The target was the DSBA-like thioredoxin domain-containing protein from bacteria.

Target sequence: MLRVVVYGDFNCPYSCLASSRVDVLLNAGSAQVEWRAVEHDLTIPATGQAVSGDLEVTLDREITEIRSLLRPGERFPIRRPPLRPNTRSAILAFAAAAPEHSDELRRALFAALWFDGRDTGARTVLDELGAPVTDHDPAGVAGAWRDAWLGLERVLVPMLVLPDGYVSRGLGALARLADLADLAPPSRDPA

Starting minibinder sequence: SEELEEKMKELFERLGEEFTPEMREELRKIEESDILREQFGYNDDFSESFLQDIFFYLKYLFGR

Folding the sequences together gives this model.
């Protein structure tokens, strides 16, 4: 059985697409996926960033690009959220989650932001998702994920690590996940 | 750029794969989009890992 590692951040729409494709892969029963949550932008205030001005433009362009990269039959109906959250608390909660609940929590955290527009940096939102809210990393799990991620060449999110140690990044990682999940190739013909 | 296109052509040839007109057009789109450039970690030194990320993306985008 194929065993892969994916690095992603809950406020990254490309990581959200990676998460969706990971779910297809897991549902097929063809792979084991270890999701490692990382905070890719340390400059976001604890209260998040309101989505306006340049950030609004950037997010609209990213969402438009993501929609153009969807495969035939792939459903990924994300919306631009009103706020870009600080993901530190969500990452700590995810790192503390019991292994049998980690996939469910990953889906919930991405959906809360990208489908429902909720601030996943807020304790009240994390509580409502059933996340094990914590303000530290006593087992060092999130720290270990970050150290491993920063040790890779040309770090960004998402990143995919294959069993042979090969690392794919960004759109390359998303393409490789589509292949592993056996998604139909994209159509370049008009509708 | 002409430099990136030539390096990609060399990589495809080295791996025994065809670098098609569709792939050339997509490479141009990558170079022209700030967002796409960021998602490959684009830099002007065109490292082997960078070129291989684009190769794999193009292969699966137009894949067989």
């Amino acid at each position: 059985m194929l065993r892969v590692v994916v690095y992603g951040d809950f406020n990254c729409p490309y990581s959200c697409l990676a998460s969706s494709r990971v779910d297809v892969l897991l549902n097929a029963g063809s792979a084991q996926v270890e999701w490692r949550a990382v905070e890719h932008d340390l400059t976001i205030p604890a209260t998040g960033q309101a989505v306006s001005g340049d950030l609004e433009v950037t997010l609209d362009r990213e969402i438009t690009e993501i929609r153009s990269l969807l495969r035939p039959g792939e459903r990924f109906p994300i919306r631009r959220p009103p706020l870009r959250p600080n993901t530190r608390s969500a990452i700590l909660a995810f790192a503390a989650a019991a292994p049998e609940h980690s996939d469910e929590l990953r889906r919930a955290l991405f959906a809360a932001l990208w489908f429902d527009g909720r601030d996943t940096g807020a304790r009240t939102v994390l509580d409502e998702l059933g996340a094990p809210v914590t303000d530290h990393d006593p087992a060092g799990v999130a720290g270990a994920w970050r150290d491993a991620w920063l040790g890779l060449e040309r770090v960004l999110v998402p990143m995919l690590v294959l069993p042979d140690g090969y690392v794919s990044r960004g759109l390359g990682a998303l393409a490789r996940l589509a292949d592993l999940a056996d998604l139909a190739p994209p159509s370049r013909d008009p509708a | 750029s002409e430099e990136l296109e030539e390096k990609m052509k060399e990589l495809f040839e080295r791996l025994g794969e065809e670098f098609t007109p569709e792939m050339r057009e997509e490479l141009r789109k990558i170079e022209e989009s700030d967002i796409l450039r960021e998602q490959f970690g684009y830099n002007d030194d065109f490292s082997e890992s960078f070129l291989q990320d684009i190769f794999f993306y193009l292969k699966y985008l137009f894949g067989r």

All structures and binding changes reported here are computational predictions rather than experimental observations.

The first trial combined the binder mutations Q39K and D53N. In the starting design, which served as the initial template, Q39 in helix 3 rested against target Y14 and L171, while D53 in helix 4 formed salt bridges with target R154 and R169. The predicted effect was unfavorable for binding. No reliable pose emerged. Removing an acid from between arginines may have been costly, but the lysine could also have been responsible.

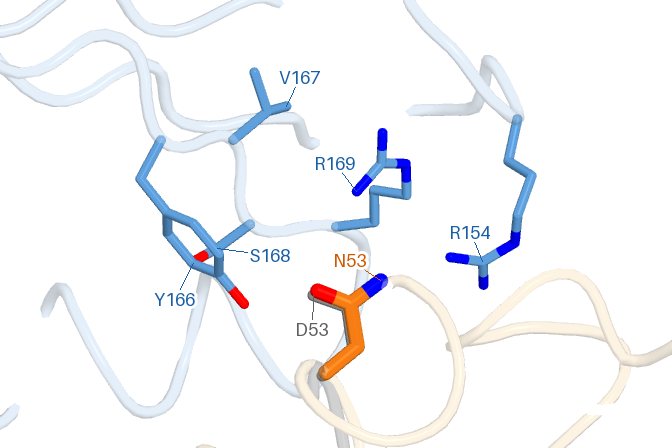
D53N, laid onto the template's pose near target R154, S168 and R169, with the old side chain in gray, the new one in orange and target residues in blue. Each close-up shows one of several predicted models, with close polar atoms joined by dashes; the description keeps to bonds found in a majority of the models.

The second trial introduced S47D in a binder loop, where the serine only grazed target R154. The mutant looked about equal to the template in predicted binding and was not retained. The aspartate lay near the like-charged target E153. Binder Q52 and D53 gained hydrogen bonds to target Y166 and S168, respectively, while binder I35 and L36 lost packing, so gains and losses may have cancelled.

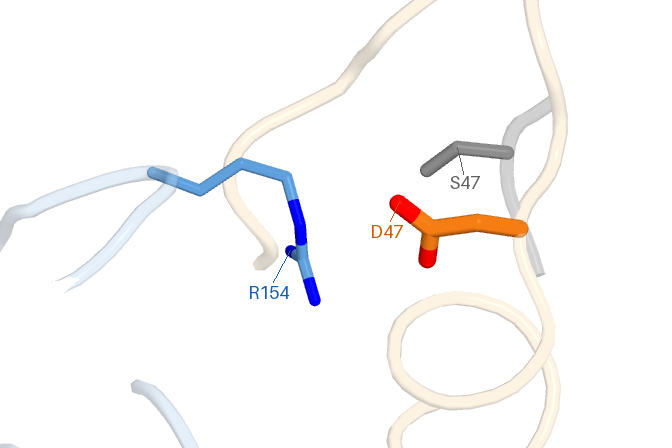
S47D beside target R154.

The third trial paired E26F with E38D. Binder E26, in helix 2, formed a salt bridge with target R188, and E38, in helix 3, sat near the like-charged target E62. The complex was predicted to form less readily. The binder could not be placed with confidence; loss of the salt bridge was a plausible cause, although neither mutation was tested alone.

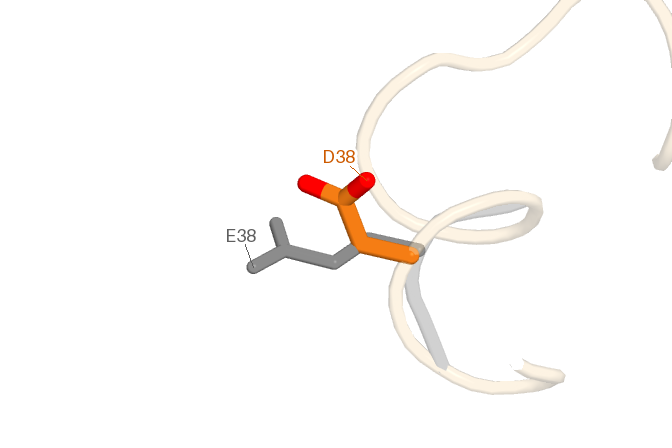
E38D, with no target residue close enough to be drawn.

The fourth trial made Q39W and Y57M, altering both the glutamine against target Y14 and L171 and a helix 4 tyrosine that packed against target L69 and L171. The prediction was a regression from the template, with no dependable binding geometry. Tryptophan may have been too bulky, or flexible methionine a poor substitute for a flat ring.

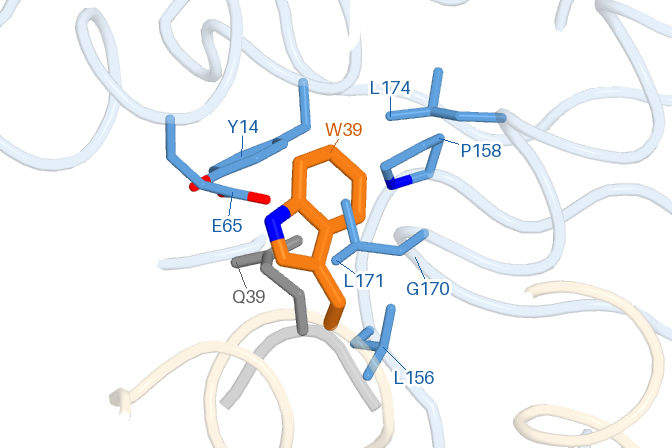
Q39W, laid onto the template's pose near target Y14, E65 and L171.

The fifth trial tested I35A in helix 3, where the isoleucine lay against target R61 and E62. Carrying it, the design was predicted to be a weaker binder. Its placement became uncertain, perhaps because alanine offered too little nonpolar surface to support this helix.

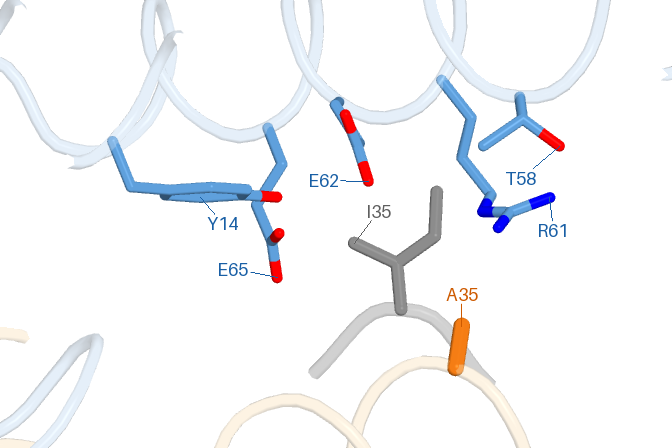
I35A near target R61, E62 and E65.

The sixth trial changed two helix 4 phenylalanines through F50D and F56Y. These had packed against target R154 and R176, respectively. The computed effect on binding was unfavorable, and no convincing pose was found. Aromatic rings can lie along arginine side chains, and an acid at position 50 may not have replaced that packing, but the added hydroxyl at 56 could also have contributed.

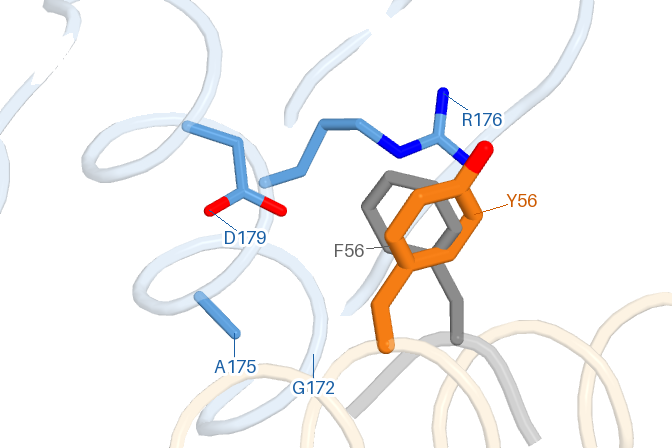
F56Y near target A175, R176 and D179.

The seventh trial introduced Y60N in helix 4, where the tyrosine packed against target A175 and D179 and hydrogen-bonded to the latter. The mutant looked like an improvement in predicted binding and became the template. N60 kept the contact with A175, gave up D179 and made a backbone hydrogen bond to target R71, while binder I35 and L36 lost packing against target R61, E62 and E65. The smaller polar residue may have let the binder settle into a more suitable position.

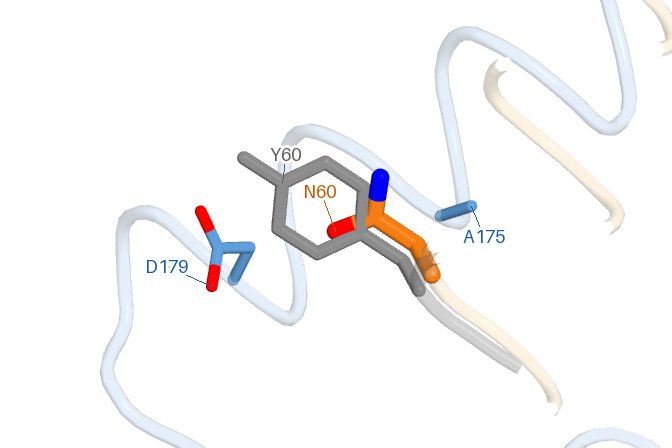
Y60N beside target A175 and D179.

The eighth trial made Y57Q, replacing a ring that packed against target L171 in the new template. The complex was predicted to form far less readily. No trustworthy pose remained, suggesting that a flexible amide could not cover this hydrophobic patch as tyrosine had.

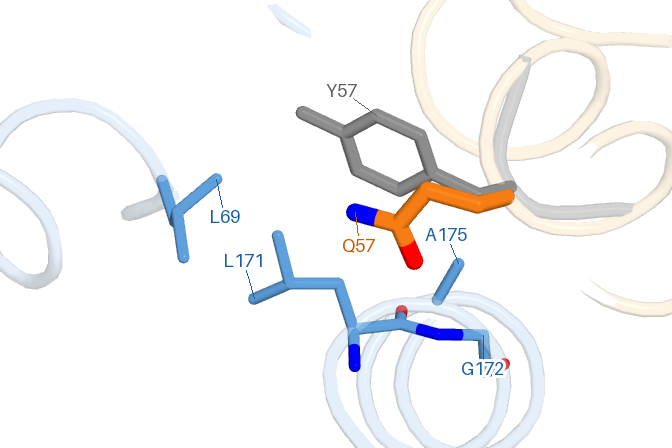
Y57Q, laid onto the template's pose near target L69, L171 and A175.

The ninth trial returned to S47D, now alongside N60, with the serine again making only marginal contact with target R154. The prediction was a large improvement on the template, and the mutation was carried forward. D47 was still near target E153, but this time it formed a salt bridge with R154. The contrast with the second trial suggested that the acid helped only when the binder's position allowed it to pair with the arginine.

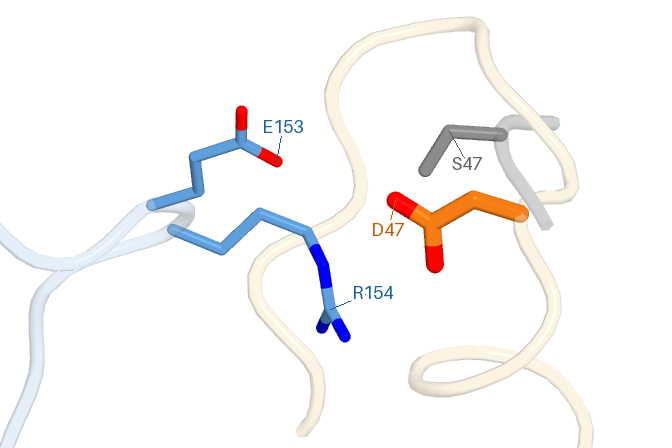
S47D near target E153 and R154.

The tenth trial revisited I35A in a template whose isoleucine just brushed target E65 and L171. With this mutation, the design was expected to be a much weaker binder. A35 made no persistent contact with the target. So small a loss of contact did not explain the result, and the isoleucine may have mattered to the binder's own structure.

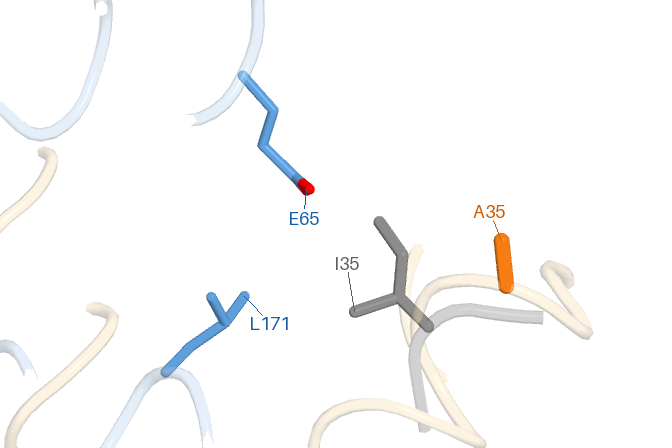
I35A near target E65 and L171.

The eleventh trial, Y57F, removed the hydroxyl from the tyrosine lying against target L69 and L171. The predicted effect was strongly unfavorable for binding. Phenylalanine packed against the same leucines, so the contacts offered no explanation. Together with Y57Q, the result implied that neither a ring nor a polar group was sufficient alone.

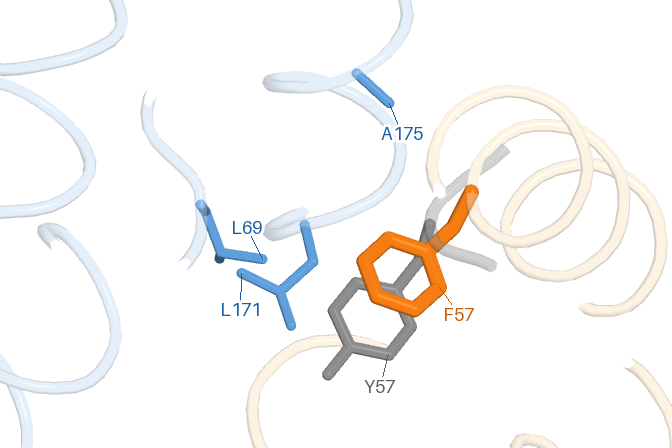
Y57F near target L69, L171 and A175.

The twelfth trial combined Q39R with N43D. Binder Q39 still rested against target Y14 and L171, and the loop residue N43 against target R154. In the prediction, the double mutant looked like an improvement, and it became the template. R39 retained the packing and added salt bridges with target E62 and E65, a hydrogen bond to Y14 and a backbone-to-backbone hydrogen bond with L171. D43 continued to pack against R154, and binder D47 was no longer close to target E153. Arginine's long stem and charged tip appeared to suit a site with both nonpolar and acidic residues, although the gain could not be divided between the mutations.

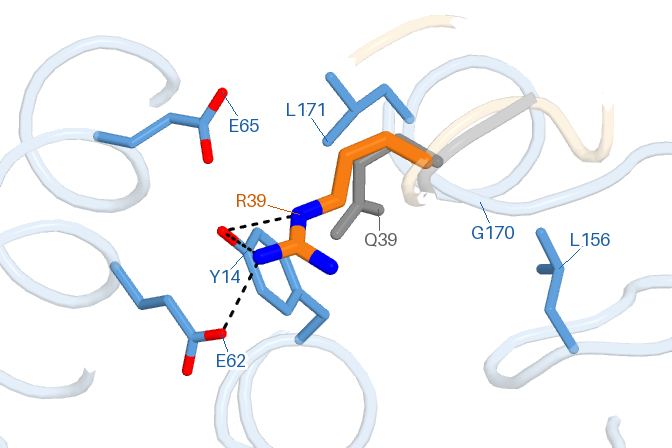
Q39R among target Y14, E62, E65 and L171.

The thirteenth trial applied D47F to the aspartate that formed a salt bridge with target R154. The complex was expected to form much less readily. F47 found no stable partner. Elsewhere, binder F40, S49 and F50 gained contacts, while Q52, D53 and Y57 lost interactions with target Y166, R169 and L69, respectively. Removing the charge pair probably disturbed the seating of helix 4.

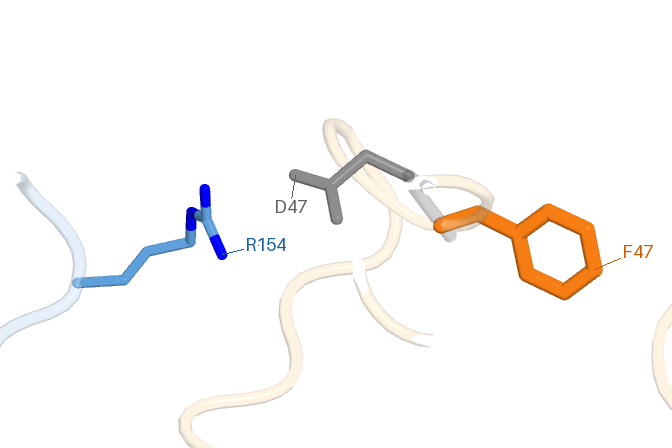
D47F beside target R154.

The fourteenth trial, D47E, lengthened the same R154-paired acid by one methylene group. The prediction showed essentially no change from the template, which kept its aspartate. Glutamate preserved the salt bridge, suggesting that charge mattered more here than exact length.

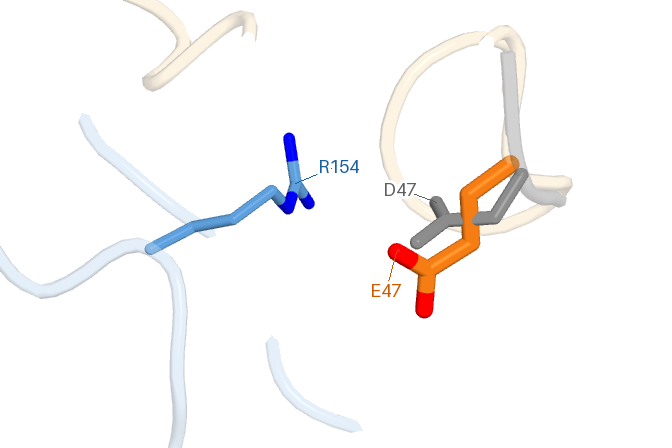
D47E beside target R154.

The fifteenth trial paired R39Q with F56Y. Binder R39 engaged target Y14, E62, E65 and L171, while F56 lay against target R176. Carrying both mutations, the design was predicted to be a far weaker binder. Q39 kept the packing but lost the salt bridges and hydrogen bonds, Y56 still packed against R176, and binder D47 again approached target E153. The lost polar network was the likelier cause, though a cost from F56Y could not be excluded.

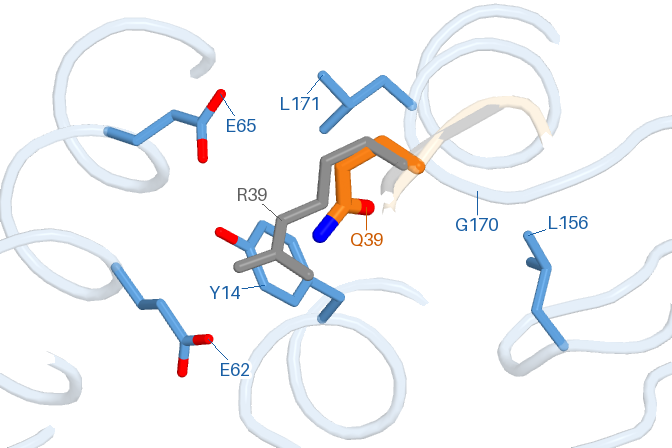
R39Q among target Y14, E62, E65 and L171.

The sixteenth trial made R39Y alone, replacing the arginine that linked target Y14 and L171 with E62 and E65. The modelled effect was unfavorable for binding. Tyrosine preserved the packing and the backbone bond with L171, and hydrogen-bonded to E62, but it lacked the salt bridges and the hydrogen bond to Y14. A neutral side chain apparently could not match arginine beside these glutamates.

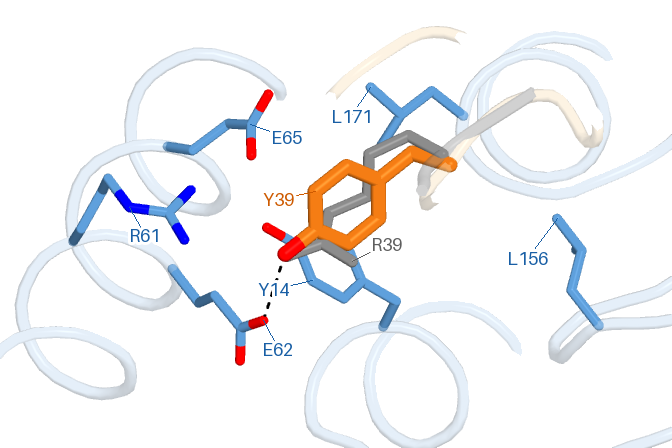
R39Y near target Y14, E62, E65 and L171.

The best design was therefore that of the twelfth trial, carrying Q39R, N43D, S47D and Y60N. It had a confidently modelled interface and was predicted to bind far better than the starting design.

Final sequence: SEELEEKMKELFERLGEEFTPEMREELRKIEESDILRERFGYDDDFDESFLQDIFFYLKNLFGR

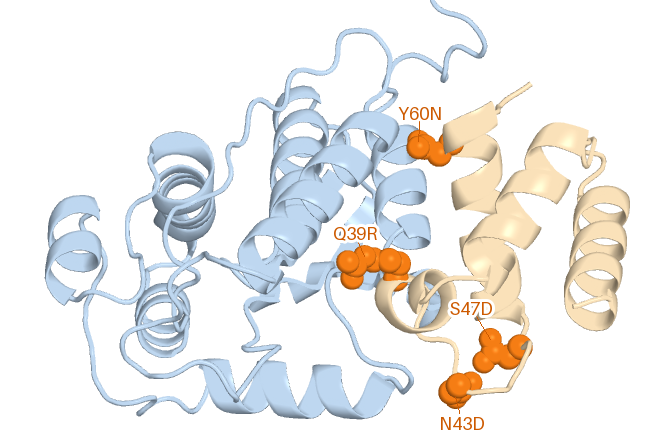
The whole final complex, with the target in pale blue, the binder in pale orange and the side chains that differ from the start as orange spheres.

Overall, the predictions favored a binder that covered the target's hydrophobic patch at L171 and complemented the charges on either side. They favored arginine at binder position 39, reaching target E62 and E65; an acid of either length at 47, paired with target R154; tyrosine at 57, against target L69 and L171; and the small polar asparagine at 60, near target R71 and A175. Binder F40 against L171, D43 and S49 at R154, Q52 at Y166, D53 at S168 and R169, and F56 against R176 completed the interface, although their individual contributions were not isolated. The predictions disfavored replacing the charged residues at 39 or 47 with aromatic ones, removing either the ring or the hydroxyl of Y57, and trimming I35 to alanine, even when it made little contact with the target.